# Editing a nanobody against acyl carrier protein

The target was acyl carrier protein from Thermotogae.

Target sequence: MSTEEILEKVVEIVTEKLGVDAEEVTLDSDLTEDLGADSLDLVDLVMAFEDEFGVKVEDEDVENIATIGDIVDYISKELGVEED

Starting nanobody, numbered sequentially along the chain: EVQLVESGGGLVQPGGSLRLSCAASRFTGIIFRMYWVRQAPGKGLEWVSEISLLGRRTKYPDSVKGRFTISRDNAKNTLYLQMNSLRPEDTAVYYCAADTRSLGRSSVLSGPDYRGQGTLVTVSS

Folding the sequences together gives this model.
Amino acid sequence: MSTEEILEKVVEIVTEKLGVDAEEVTLDSDLTEDLGADSLDLVDLVMAFEDEFGVKVEDEDVENIATIGDIVDYISKELGVEED
Amino acid sequence: EVQLVESGGGLVQPGGSLRLSCAASRFTGIIFRMYWVRQAPGKGLEWVSEISLLGRRTKYPDSVKGRFTISRDNAKNTLYLQMNSLRPEDTAVYYCAADTRSLGRSSVLSGPDYRGQGTLVTVSS
């Protein structure tokens, strides 16, 4: 699975869970400030990402994730996908 | 502007149980970690419990471990503390506290940002 494929899945999940258009979602989009996520939204997103990618997200890592790019980077590292 | 309101305190006999609640309202953003702290009469604040956003990490000091259980319900933005086998030394005002995310805080994570007004627990025969 490539980084681009990871991004596509992340965008799909984020648009579904947060009710935003894909055009609003970029690597620099902040989950809270730009996309309006609250605590329940973030928990739902984490669970959806864990199910989609087969990863387990640690609580302390969630506290350090702010943008879509941060999500893609995190999942890429957990899956062993190298950035090219 | 998070508002935290504690409830569930009261008078209980040694060995008894109480369940405290903390309702969070008027928040924007994410409430990451939530805590219970307490202050016995004439003493400083003592940390009692901590729970992470996902609820997967809970922590307790030895003084309450095995007797107290922290939990949270993110759909209701509510924090709970189940206190069992209560002792006279557990007598205190119990406060909930929360760490929230604010604009630009990606470089700074600190201790509790907010604390409620407290609920009194008295353990006495």

All structures and outcomes here were computed, and none was checked by experiment.

## S52G and R57T

On this prediction, S52G with R57T would make binding stronger than in the starting design. In CDR2, G52 gave up serine's hydrogen bond to target D59, while T57 traded arginine's salt bridges with target E58 and E60 for a backbone hydrogen bond to D59. Binder L53 gained its own backbone bond to D59 and packed against target V62, so the smaller residues may have let the loop settle better. This variant became the incumbent, the design on which further edits were made.

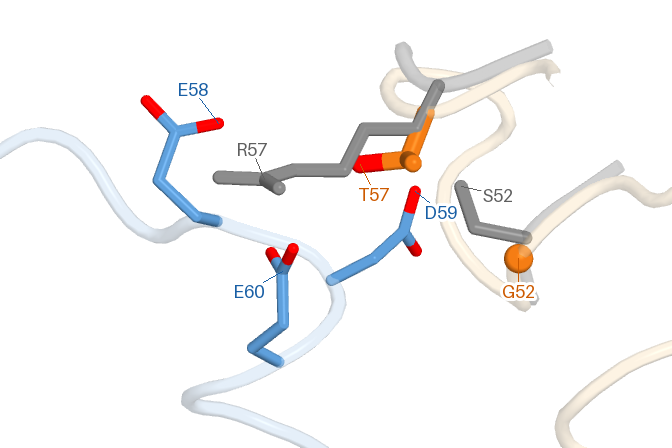
R57T and S52G beside target E58, D59 and E60, with old side chains gray, new ones orange and target residues blue. The close-ups each come from a single predicted structure, whose polar contacts are dashed; only those that persist from model to model count as bonds in the text.

## L54R and R101L

The pair L54R and R101L fell far below the incumbent in predicted binding, and the complex could not be modelled with confidence. In CDR2, L54 had nestled against target V43, V46, V57 and V62, whereas R101 in CDR3 had only grazed the target. Forcing a charge into that valine cluster was the likelier cause.

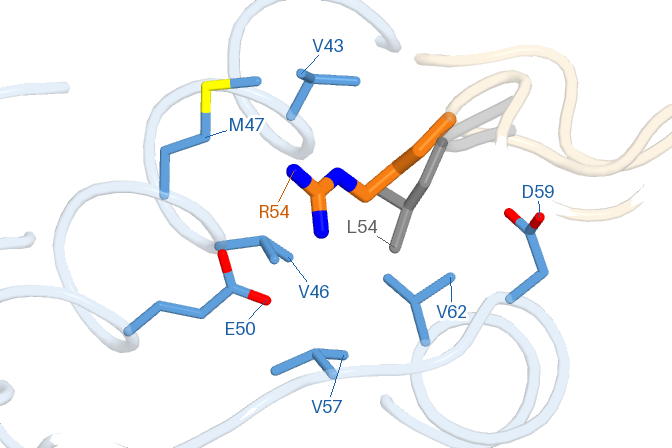
L54R, laid onto the earlier design's pose, among target V43, V46, V57, D59 and V62.

## R33T and S106R

With R33T and S106R in place, the nanobody was predicted to bind better. In CDR1, T33 replaced a salt bridge to target E63 with a hydrogen bond. In CDR3, R106 reached the backbone of that glutamate, where serine had made no lasting contact. Binder G29 and L103 also gained backbone bonds to target S39 and T32, respectively. The added bonds may have outweighed the lost charge pair, and both edits were carried forward.

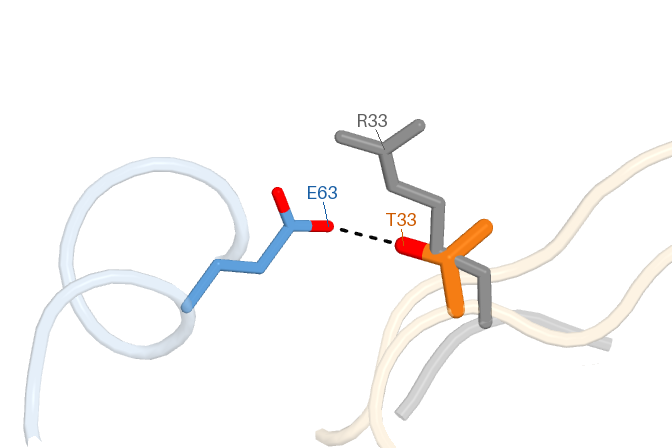
R33T beside target E63.

## I30S and G55H

The I30S and G55H variant, set against the incumbent, was a far weaker binder in the prediction. I30 in CDR1 had rested against target T32, A37, D38 and L42, which the small, polar serine only brushed. Binder position 55 hardly touched target D59 with either residue. Lost packing offered the simplest explanation, although replacing a glycine could also have strained CDR2.

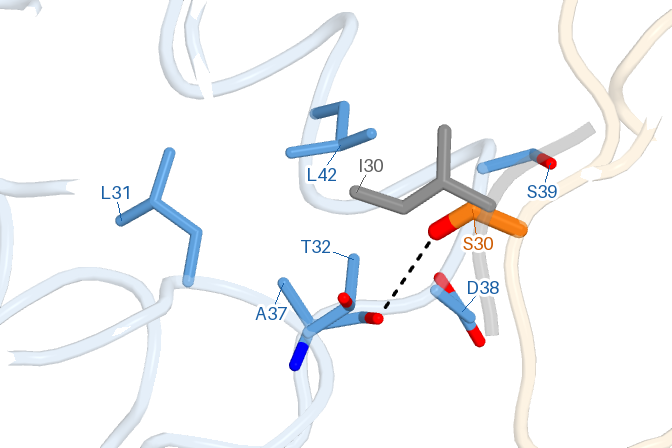
I30S near target T32, A37, D38, S39 and L42.

## G29H, F32N and G55H

Under G29H, F32N and G55H, predicted affinity dropped steeply, and no reliable pose emerged. In the incumbent, G29 had bonded backbone to backbone with target S39, and F32 had covered target L42, V62 and E63. Asparagine would poorly replace a ring on that largely nonpolar surface, but either histidine might also have distorted its loop.

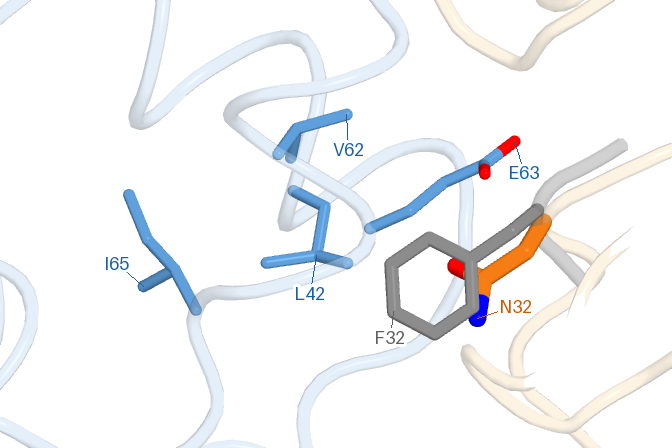
F32N with target L42, V62, E63 and I65.

## G29S and G52S

For G29S with G52S, the direction of predicted binding was sharply downward. The nanobody's placement became uncertain, leaving no new contacts to interpret. The starting design had accommodated S52, which cast more suspicion on G29S. Glycine may have allowed the CDR1 backbone shape needed to meet target S39.

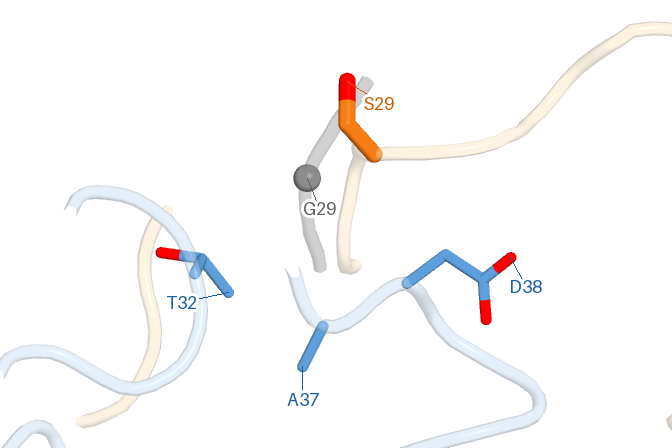
G29S near target T32, A37 and D38.

## F32L, D99E and L103G

As modelled, F32L, D99E and L103G would make binding weaker. L32 failed to keep the ring's contacts with target L42, V62 and E63. In CDR3, the longer E99 brought a negative charge close to target E63, and G103 lost the backbone bond to target T32. Poorer packing, repulsion and a looser loop could each have contributed.

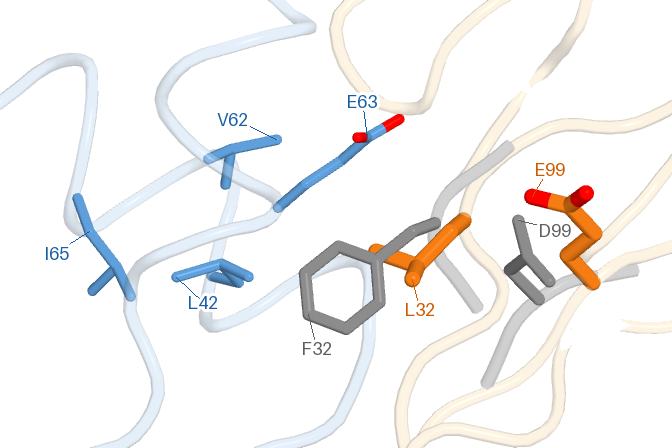
F32L and D99E with target L42, V62, E63 and I65.

## L53M and S102T

L53M with S102T underperformed the incumbent by a wide predicted margin. M53 kept most of leucine's contacts but lost target V43, while T102 lost serine's faint contact with target T32. The backbone bonds from binder G29 and L103 also disappeared. The local changes seemed small for such a drop, though branched leucine may have seated the whole interface better than flexible methionine.

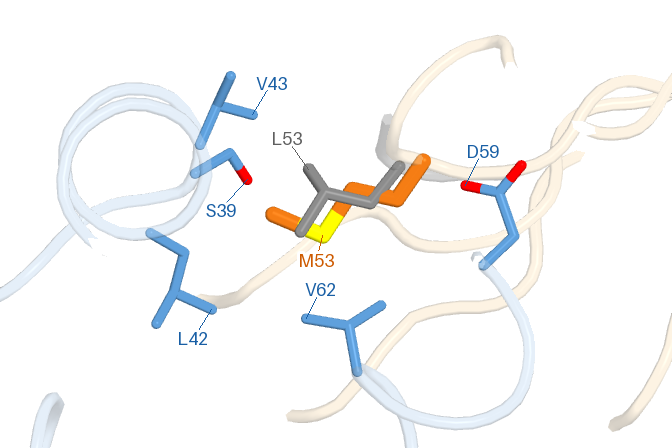
L53M among target S39, L42, V43, D59 and V62.

## G52F and T57R

Carrying G52F and T57R, the nanobody was expected to bind far worse. F52 pressed against target D59, and R57 formed a salt bridge with target E60. However, binder L53 left target V62, and binder T33 lost its bond to target E63. Bulk at position 52 may have displaced its neighbors at a cost that the new salt bridge could not repay.

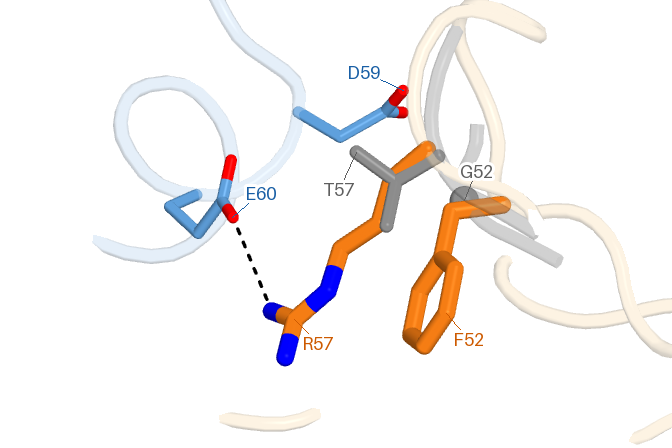
T57R and G52F beside target D59 and E60.

## L53Q and G104A

The L53Q and G104A variant was computed to be a much weaker binder than the incumbent. Q53 bonded to the backbone of target S39, but lost target V43 and put a polar amide beside nonpolar residues. In CDR3, A104 and L103 lost their backbone bonds to target T32, and R106 released target E63. With both loops disturbed, neither edit could be singled out.

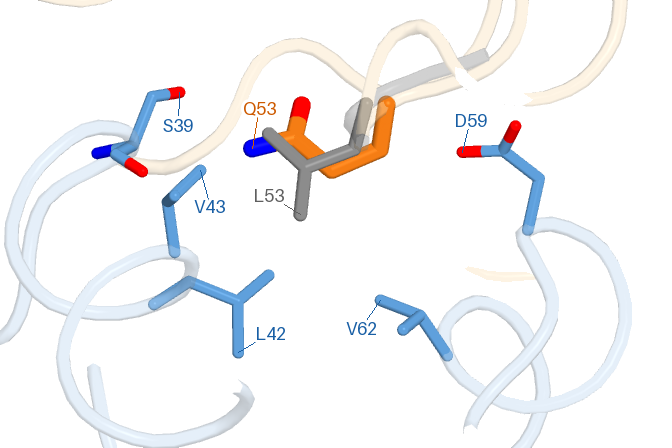
L53Q among target S39, L42, V43, D59 and V62.

## G52R and R56K

Under G52R and R56K, modelled affinity moved far downward. K56 preserved the salt bridge with target E50, and R52 added one with target E63. Yet binder T33 lost target E63 and binder L53 lost target V62, just as in the G52F variant. That repetition suggested that a large residue at position 52 crowded its neighbors.

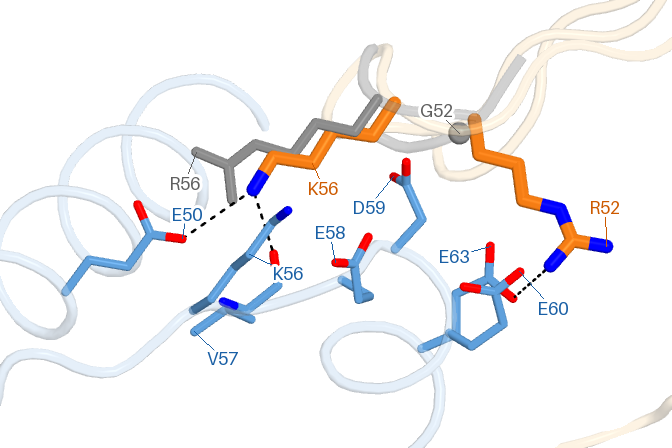
R56K and G52R with target E50, V57, D59 and E63.

## L53N, R56Q and T57Q

For L53N, R56Q and T57Q together, predicted binding fell heavily, and no dependable arrangement of the complex was found. The edits removed the leucine that had met target L42, V43 and V62, along with the charge that had paired with target E50. CDR2 probably lost nonpolar and electrostatic support at once.

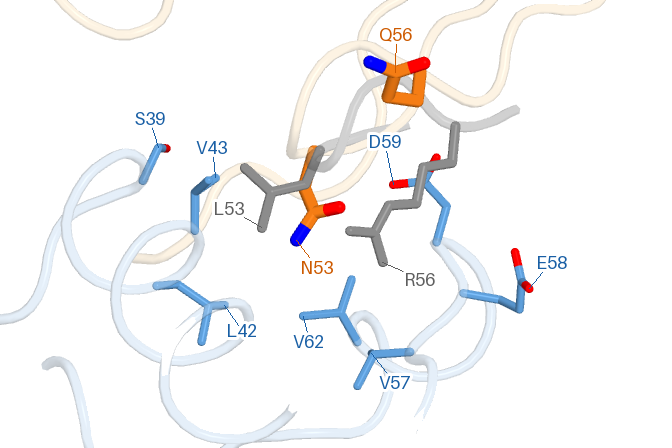
L53N and R56Q, laid onto the earlier design's pose, near target L42, V43, V57, D59 and V62.

## T33R, T57S and R101Y

On this prediction, T33R, T57S and R101Y would strengthen binding. The restored R33 formed salt bridges with target E60 and E63. S57 kept the backbone bond to target D59 and added a hydrogen bond to E60. Where R101 had packed only against target A66, Y101 also lay against target D30 and T32 and hydrogen bonded to D30. All three loops gained contacts, so no single edit earned the credit. This variant became the incumbent.

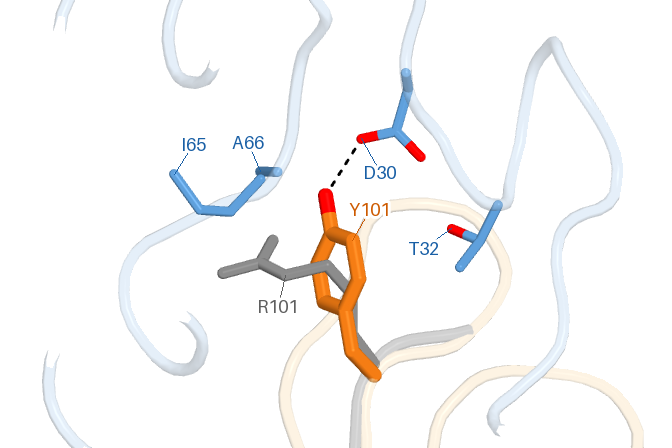
R101Y beside target D30, T32, I65 and A66.

## F32Y and S57Y

The pair F32Y and S57Y stood far below the new incumbent in predicted binding and gave no trustworthy pose. A hydroxyl on binder residue 32 may have fitted badly against target L42 and V62. Equally, a ring at binder position 57 may have been too large for serine's place beside target D59 and E60.

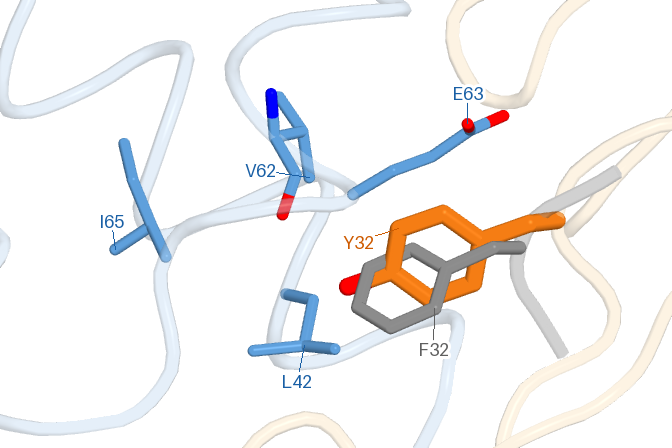
F32Y with target L42, V62, E63 and I65.

## G55K, Y101V and G104K

With G55K, Y101V and G104K in place, the nanobody was predicted to bind worse. K55 retained a backbone bond to target D59, but V101 kept none of tyrosine's contacts. K104 exchanged its backbone bond to target T32 for a salt bridge with target D70, and binder R105 paired with target D30. CDR3 appeared to have rearranged, with the new charge pairs failing to cover the losses.

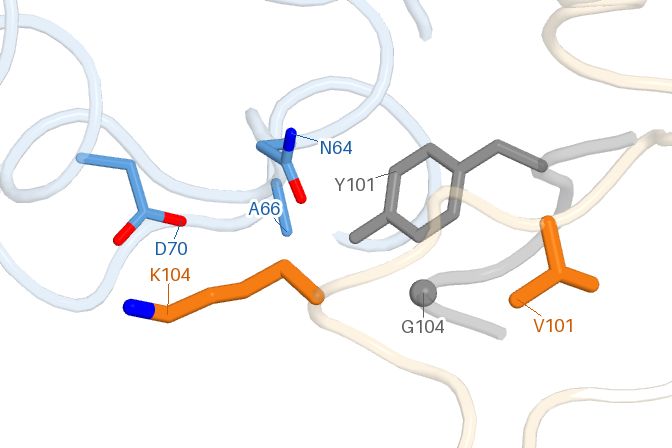
G104K and Y101V near target N64, A66 and D70, with the old binder laid onto the new pose.

## F32W and R56K

The F32W and R56K variant, compared with the incumbent, was modelled as a far weaker binder. W32 still touched target L42, V62 and E63, and K56 kept arginine's bonds to target E50, V57 and D59. Binder R106 lost its bond to the backbone of target I65, but the contacts did not explain so large a decline.

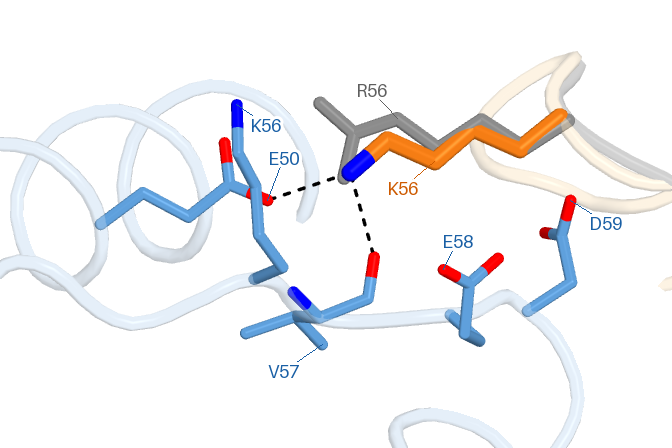
R56K beside target E50, K56, V57, E58 and D59.

## F32L and Y101R

Under F32L and Y101R, computed affinity moved downward. L32 touched target E63 but no longer reached L42 or V62. R101 bonded to the backbone of target E63 and I65, abandoning tyrosine's site, while binder L103 and G104 lost their bonds to target T32. Both rings probably supplied packing that their replacements could not match.

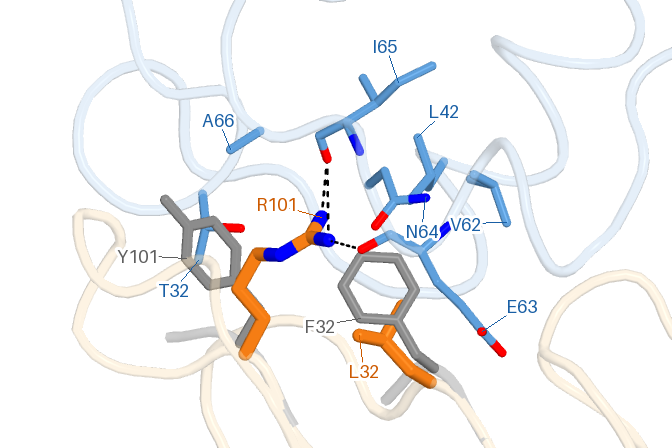
Y101R and F32L with target T32, L42, V62, E63, I65 and A66.

## G52N and S57E

For G52N with S57E, predicted binding went steeply down, and the pose was uncertain. S57 had hydrogen bonded to target D59 and E60, so a glutamate there would likely have been repelled by both. N52 may also have crowded the space that glycine had left open.

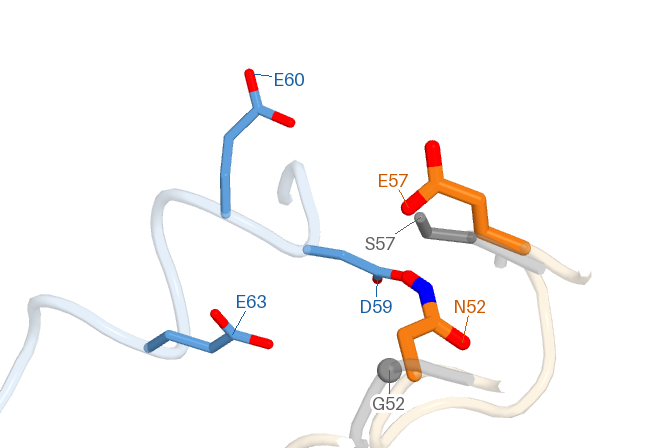
S57E and G52N near target D59, E60 and E63.

## What the predictions favored

The best design was the T33R, T57S and R101Y variant, predicted to bind far better than the start. Its net edits were S52G, R57S, R101Y and S106R, since position 33 had returned to arginine.

Final sequence: EVQLVESGGGLVQPGGSLRLSCAASRFTGIIFRMYWVRQAPGKGLEWVSEIGLLGRSTKYPDSVKGRFTISRDNAKNTLYLQMNSLRPEDTAVYYCAADTYSLGRRSVLSGPDYRGQGTLVTVSS

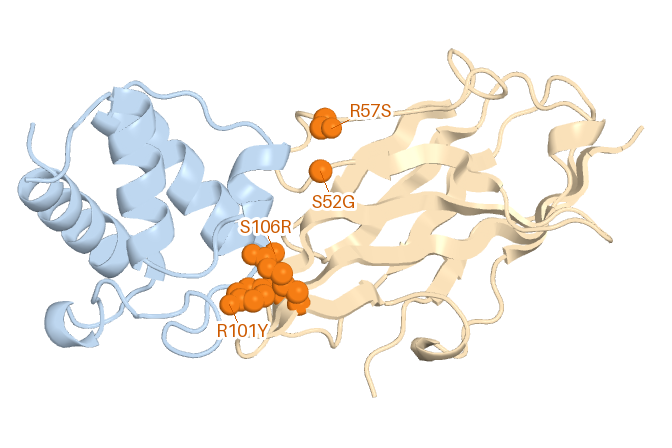
The whole final complex, with the target pale blue, the binder pale orange and side chains that differ from the start as orange spheres.

Every variant combined edits, so preferences at single positions remained inferences. The predictions favored a nonpolar center, with binder I30, F32, L53 and L54 covering the patch formed by target L42, V43, V46, V57 and V62. Shape seemed to matter as well as hydrophobicity, because variants with leucine, tyrosine or tryptophan at position 32, or methionine at 53, all fell behind.

Around that center, the predictions favored partners for the target's acidic residues. Binder R56 paired with target E50, and binder R33 with target E60 and E63, although threonine also served at position 33. The CDR2 backbone from 53 to 57 held target D59, apparently best with glycine at 52 and a small hydroxyl side chain at 57. In CDR3, an aromatic Y101 covered target D30, T32 and A66, while a long R106 reached the backbone of target E63 and I65.

The predictions disfavored variants with polar or charged residues in the nonpolar center, bulk at binder position 52, or new acidic residues facing target D59, E60 and E63. They also favored keeping binder G29, G55 and G104, whose backbones bonded to the target. Despite the target's many acidic residues, extra salt bridges did not rescue variants that gave up packing and hydrogen bonds.